Researcher: The starting design is a 65-residue minibinder against a MarR family winged helix-turn-helix transcriptional regulator from Bradyrhizobium.

Target: MSRDTTRQQPSPSAKGHRTSKQTAPSDRIIGEVGWDIAAINVHLEDIRRTWARALGVSGPQWLILMAIGDLDQGAGVSVGDVSAKINVRSPFVTAETKMLEKGGFVTRTASPADGRVVLMSLTEKARKAITSLAAKRRKLDETIFADLGHERLEDFREVLSTIKRRMEKVALQLELDASKPDV

Starting binder: MTKEQFADIKQYLKDKLDYYLLEKDGSGDSDGDSEEEGDKLFEKISKKYAKFERAMNKLYKYLFE

A model of the two together, with the target as the first chain:
């Protein structure tokens, strides 16, 4: 065990020409994945700005509208549900959705089950505006995800979800460490 | 600069303002009286947008009027 030399790693017994999944990822590929995630986020923000401009809202407001639409099963969604979905504090979601309500994009009502909870839904204006973009958005999605295949994309989604969850945990731990007073 | 270029720049700056507000007021883990805090934040943010709009209107008049 004195080094990383194992006699097994060169074998093609893994049924193919590609690297075995047992191989630990290198610092280079970890770094390259990190750069790709960063670049993808920049592009998503740019794309999101295009859709937001079409509605006359901001990029963060567009994200909130999409979250409401994705989460609403017909009875509305709480501020807390949206807050958790997009990882944004509830007071900010409240503030932005009150602006969106004034703009005619969102309805906000007190929950019958708990009057302290606000339930939100997209208005008909918002639904029509979002639907008017659906064909163009779908064509761009087809371009972006062409030829990846359902199973490969689902596998990628699961890996991405795992990385996301681990990053959330690490970011929280770092924030807690930075805020702790020395004792 | 054209009016279309001005509109594009204004929208870009408005998006950046809202992303800045998201970072400043949308991060953290305070979840107490979120509706009351949200109402106060709404007033604060509304004032910032109004100030932004006034500044952009002044610049528009300077450039095109």
């Amino acid at each position: 065990m004195s080094r990383d030399t194992t006699r097994q790693q060169p074998s093609p017994s893994a049924k193919g020409h590609r690297t075995s999944k047992q191989t630990a990822p290198s610092d280079r590929i970890i770094g390259e994945v990190g750069w790709d995630i960063a670049a993808i986020n920049v592009h998503l923000e740019d794309i999101r700005r295009t859709w937001a401009r079409a509605l006359g809202v901001s990029g963060p407001q567009w994200l909130i509208l999409m979250a409401i639409g994705d989460l609403d099963q017909g009875a509305g969604v709480s501020v807390g549900d949206v807050s958790a979905k997009i990882n944004v504090r509830s007071p900010f979601v409240t503030a932005e959705t009150k602006m969106l309500e004034k703009g005619g994009f969102v309805t906000r009502t007190a929950s019958p089950a708990d009057g302290r909870v606000v339930l939100m839904s997209l208005t008909e204006k918002a639904r029509k505006a979002i639907t008017s973009l659906a064909a163009k958005r779908r064509k761009l999605d087809e371009t972006i995800f062409a030829d990846l295949g359902h199973e490969r994309l689902e596998d990628f989604r699961e890996v991405l979800s795992t990385i996301k969850r681990r990053m959330e945990k690490v970011a929280l731990q770092l924030e807690l460490d930075a805020s702790k007073p020395d004792v | 600069m054209t009016k279309e270029q001005f509109a594009d720049i204004k929208q870009y700056l408005k998006d950046k303002l809202d992303y800045y507000l998201l970072e400043k007021d949308g991060s953290g883990d305070s979840d107490g009286d979120s509706e009351e805090e949200g109402d106060k934040l709404f007033e604060k943010i509304s004032k910032k947008y109004a100030k932004f709009e006034r500044a952009m209107n002044k610049l528009y008049k300077y450039l095109f009027e």

How does it sit?

Modeller: The structures and binding changes here are all computed predictions, not experimental observations. The binder has two helices joined by a loop. Its first helix runs past the target's R53, R49 and S58 and sets L22 against the target's P60, V88 and F92. The loop passes the target's R89. The second helix lays L41, F42, I45 and Y49 along the target helix carrying P91, F92, A95 and M99, while the binder's E37 and D39 form salt bridges with the target's R89 and K98.

Researcher: The binder's loop residue S27 only grazes the target's R89. What does S27Y do?

Modeller: It is predicted to improve binding, so this design becomes the reference, the best so far and the base for further mutations. Y27 brushes the target's N87, V88 and R89. The larger ring may cover more of that loop, though the contacts are light.

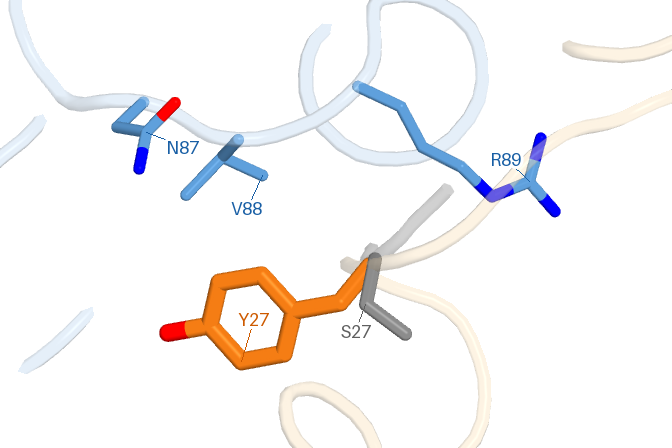
S27Y beside the target's N87, V88 and R89, with the old side chain gray, the new one orange and target residues blue. Only one of the repeated predictions is pictured each time, with dashes for its possible hydrogen bonds; the discussion ignores those that don't recur across predictions.

Researcher: In the first helix, L22 rests on the target's P60, V88 and F92. What about L22S?

Modeller: That is predicted to impair binding severely, and leucine stays. Serine hardly reaches the target's P60 and F92, and contacts shift further along the helix. A small polar side chain probably leaves this hydrophobic patch poorly covered.

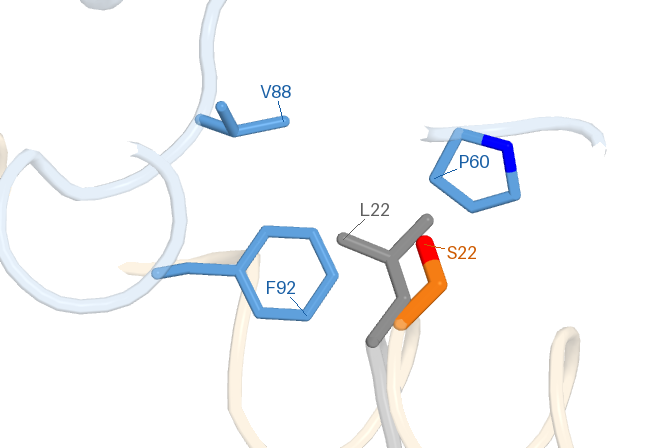
L22S with the target's P60, V88 and F92.

Researcher: I45, in the second helix, lies against the target's F92 and M99. How does I45F fare?

Modeller: The mutation is predicted to improve binding and joins S27Y in the reference. F45 meets the target's F92, A95 and E96, while the binder's L41 gives up its packing on F92 and A95. The broad aromatic ring seems to suit this largely nonpolar surface, taking over some of its neighbour's role.

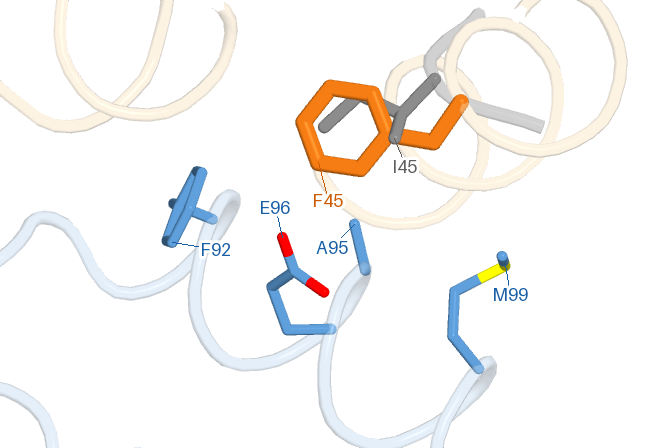
I45F with the target's F92, A95, E96 and M99.

Researcher: That leaves the binder's L41 against the target's P91. What happens with L41F?

Modeller: This change is predicted to impair binding greatly, so it is dropped. The new ring cannot be placed reliably, leaving no contacts to interpret. Crowding beside the binder's F45 is only a guess.

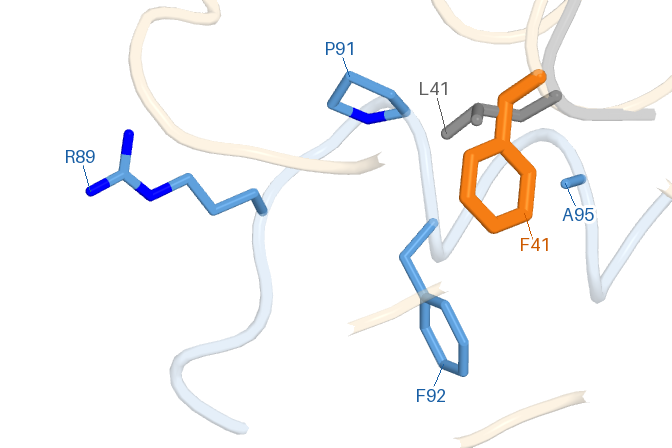
L41F with the target's R89, P91, F92 and A95.

Researcher: D18 in the first helix hydrogen bonds to the target's S58, contacts P60 and sits near the like-charged E96. And D18E?

Modeller: Lengthening the side chain is predicted to impair binding, and the reference keeps aspartate. Glutamate still touches the target's S58 and P60 but loses the hydrogen bond. It likely retains the repulsion from E96 with less to offset it.

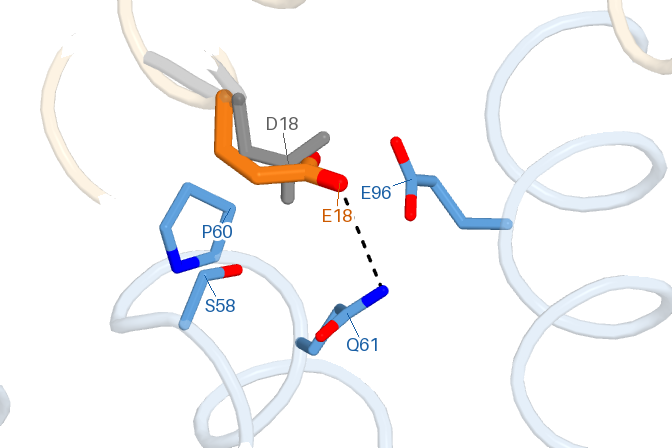
D18E with the target's S58, P60, Q61 and E96.

Researcher: Back at the binder's L41, on the target's P91, what does L41I give?

Modeller: Isoleucine is predicted to impair binding and is not kept. It contacts the target's P91 and A95, and the binder's E35 gains a hydrogen bond to the target's T94. Those gains don't explain the result. Branching close to the backbone may suit this helix less well.

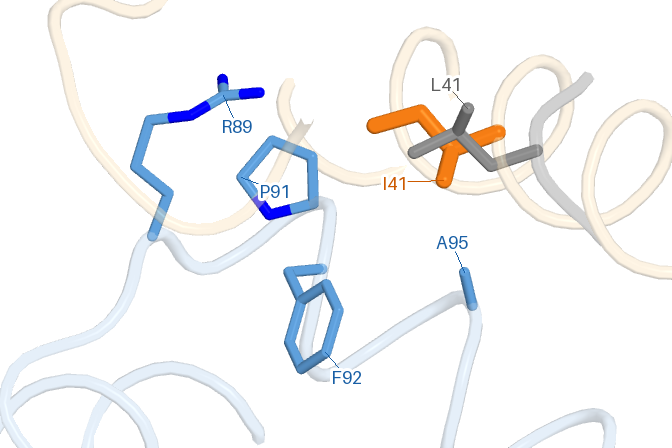
L41I with the target's R89, P91, F92 and A95.

Researcher: D25, at the end of the first helix, makes a backbone hydrogen bond to the target's R89. What about D25Y?

Modeller: Tyrosine here is predicted to improve binding, and it enters the reference. The backbone bond persists, and the binder's D33 gains a salt bridge to the target's R89 and contact with P91. The benefit may be indirect, through how the binder's acidic loop settles.

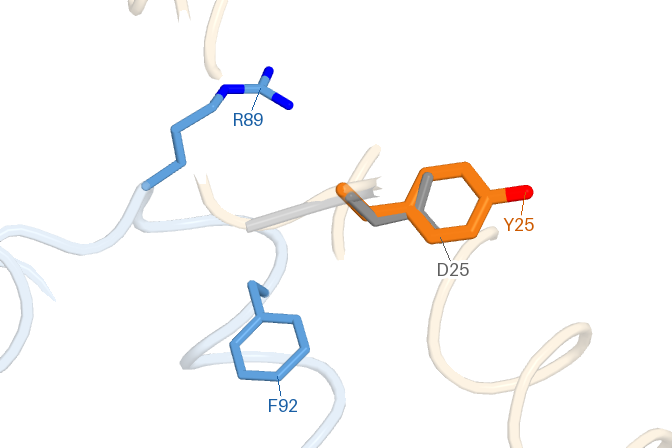
D25Y with the target's R89 and F92.

Researcher: Early in the first helix, D8 lies against the target's R53 and forms a salt bridge with it. How does D8W compare?

Modeller: Predicted binding is about the same, so D8 remains. Tryptophan leans on R53 and makes a backbone hydrogen bond to it, which may compensate for the lost charge pair.

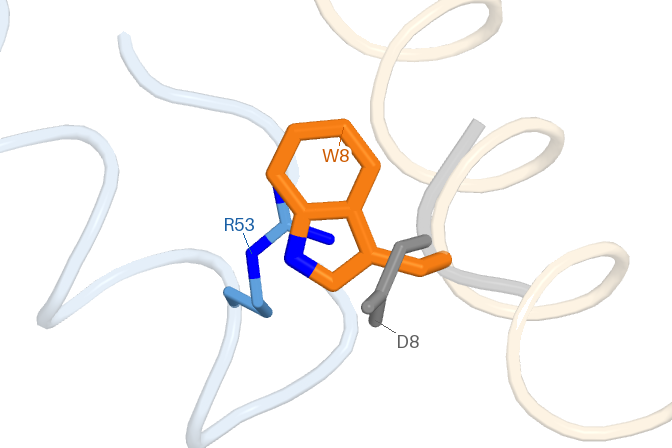
D8W with the target's R53.

Researcher: G38 in the second helix makes only glancing contact with the target's P91, T94 and A95. What does G38I do?

Modeller: It is predicted to impair binding sharply, and glycine is retained. Isoleucine presses on the target's P91 and T94, but the binder's E37 loses its packing on P91, and its F42 comes off the target's K102. The added bulk probably stops the helix from seating closely.

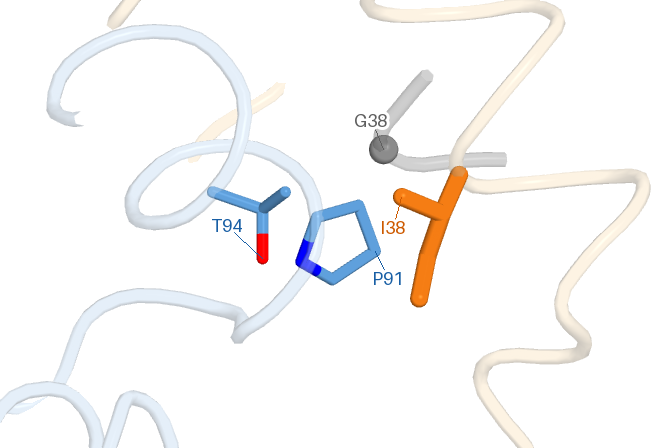
G38I with the target's P91 and T94.

Researcher: The binder's Y25 holds the target's R89 through a backbone hydrogen bond. What comes of Y25L?

Modeller: The swap is predicted to impair binding, so tyrosine stays. Leucine makes the same bond, and the contacts don't account for the difference. Since tyrosine outperforms both aspartate and leucine, simply removing the negative charge seems unlikely to be its whole advantage.

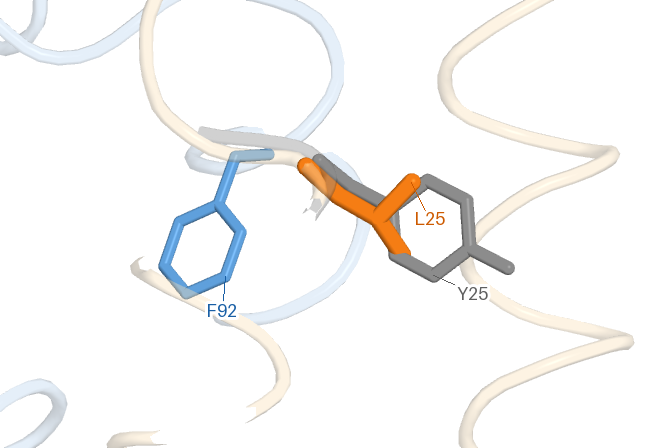
Y25L with the target's F92.

Researcher: In the binder's loop, Y27 skims the target's N87, V88 and R89. And Y27D?

Modeller: Aspartate is predicted to impair binding and is set aside. Like the original serine, it has just a faint contact with the target's R89. That suggests reach along the target loop matters more here than a charge opposite to the arginine's.

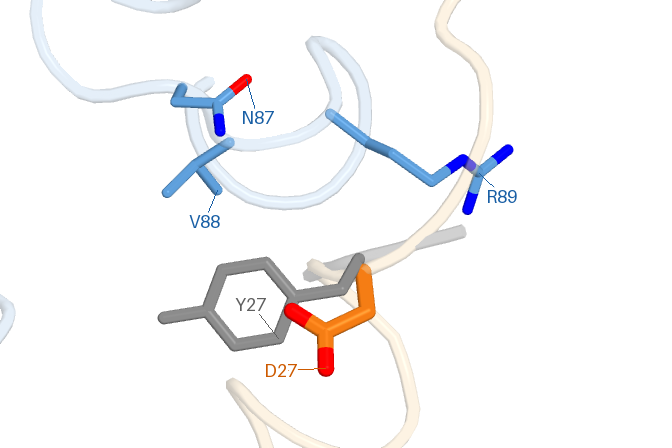
Y27D with the target's N87, V88 and R89.

Researcher: The binder's D18 has its hydrogen bond to the target's S58 and its contact with P60. What happens with D18G?

Modeller: The prediction is essentially unchanged binding, and the reference stands. Glycine scarcely meets either residue, but the charge near the target's E96 is gone, and the binder's K14 gains contacts with the target's G56 and V57. Other contacts go, including the salt bridge from the binder's D33 to the target's R89. Gains and losses may cancel, whereas glutamate loses the hydrogen bond and keeps the charge.

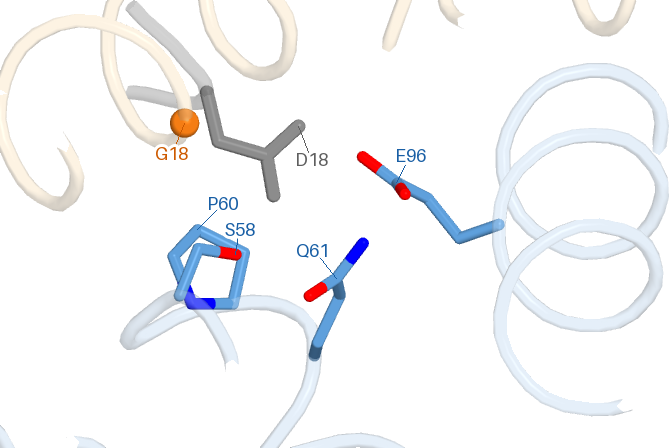
D18G with the target's S58, P60, Q61 and E96.

Researcher: Next to it, Y19 sits on the target's G59 and P60. How does Y19N fare?

Modeller: Binding is predicted to hold roughly level, and Y19 is kept. Asparagine only grazes the target's R49, and the salt bridge to the target's R53 passes from the binder's D8 to its D15. The ring's packing appears dispensable.

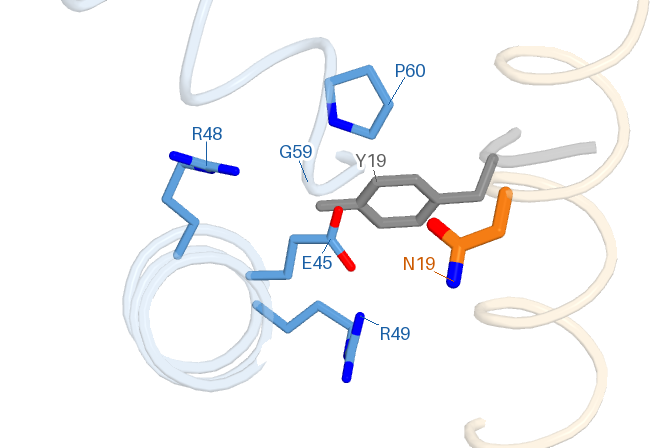
Y19N with the target's E45, R48, R49, G59 and P60.

Researcher: And Y19D, replacing that same ring on the target's G59 and P60 with an acid?

Modeller: It makes little difference to predicted binding, so the reference is unchanged. D19 forms a salt bridge with the target's R49, and the target's R53 again switches partners. As with asparagine, the binder's Q11 loses its hydrogen bond to the target's V57 backbone. The new charge pair may barely repay the cost of shedding water.

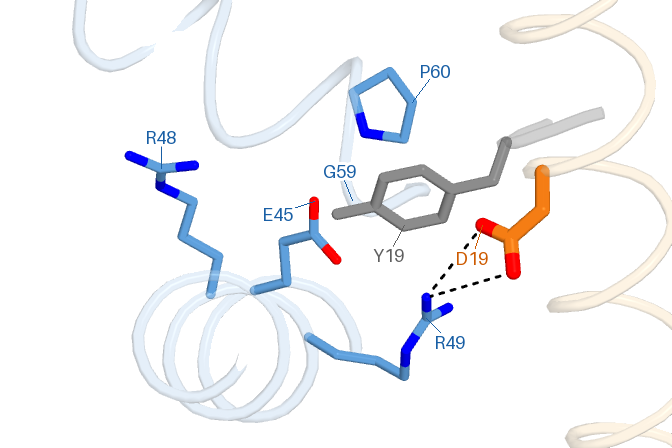
Y19D with the target's E45, R48, R49, G59 and P60.

Researcher: D29 in the binder's loop makes a backbone hydrogen bond to the target's R89. What about D29L?

Modeller: No real change in binding is predicted, and the mutation is not carried forward. Leucine instead lies against E175 and L176 near the target's C-terminus, apparently trading one contact for another of similar worth.

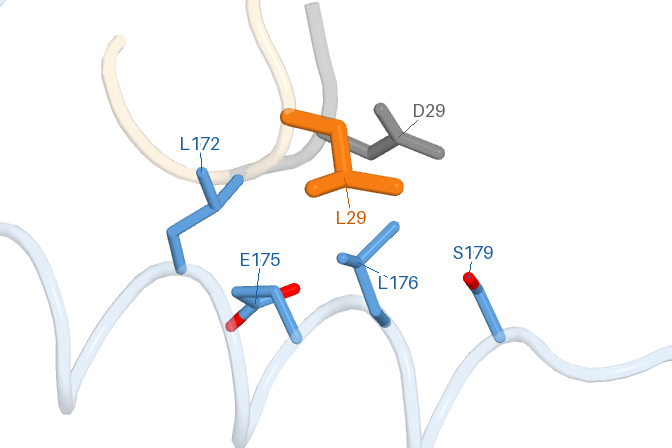
D29L with the target's L172, E175, L176 and S179.

Researcher: With the binder's L41 resting on the target's P91, what does L41V do?

Modeller: Valine is predicted to impair binding, so leucine remains. V41 touches the target's A95 instead of P91, and the binder's F45 loses contact with the target's M99. Valine and isoleucine both branch near the backbone and phenylalanine is bulkier, so leucine's particular shape probably matters.

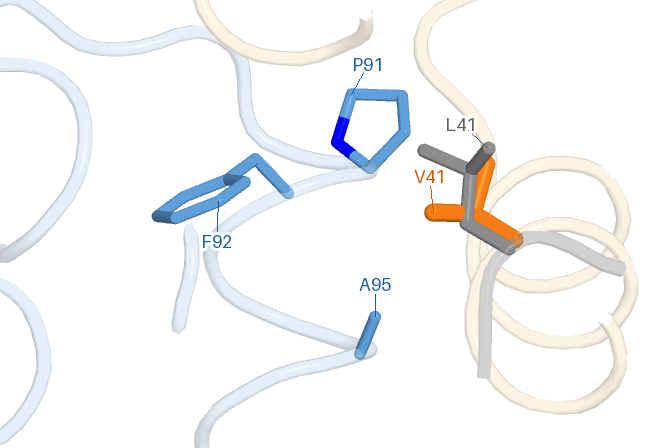
L41V with the target's P91, F92 and A95.

Researcher: Which design is best overall?

Modeller: The one carrying S27Y, I45F and D25Y, a combination predicted to improve binding greatly over the start, with a confidently modelled interface.

Its sequence is: MTKEQFADIKQYLKDKLDYYLLEKYGYGDSDGDSEEEGDKLFEKFSKKYAKFERAMNKLYKYLFE

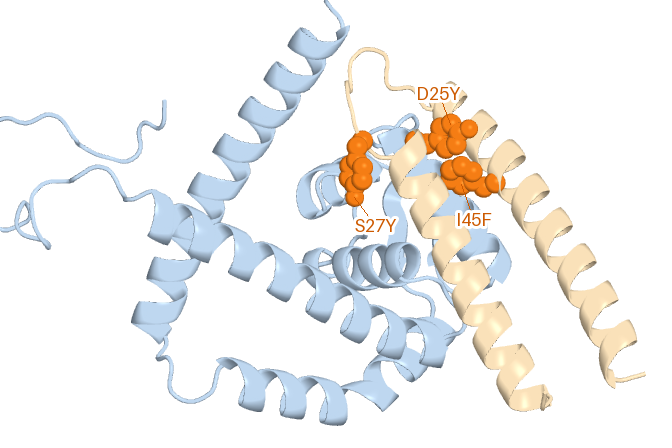
The final complex, with the target pale blue, the binder pale orange and the side chains from D25Y, S27Y and I45F as orange spheres.

Researcher: What does this target want from a binder?

Modeller: The predictions favor well-fitted hydrophobic side chains around the target's P60, V88, P91, F92, A95 and M99. On the binder, that means leucine at 22 and 41, phenylalanine at 45, and glycine at 38 where the helices come close. The binder's F42 and Y49 extend this surface, though no mutation tests them.

They also favor tyrosine at binder positions 25 and 27, near the target's R89. That arginine is held by backbone hydrogen bonds and by salt bridges from the binder's D33 and E37. Binder positions 8, 19 and 29 tolerate the substitutions tried, without predicted gain, and 18 accepts aspartate or glycine.

They argue against serine at 22, bulk at 38, phenylalanine, isoleucine or valine at 41, glutamate at 18, leucine at 25 and aspartate at 25 or 27. A new contact alone is a poor guide to predicted binding, because its worth depends on what it displaces.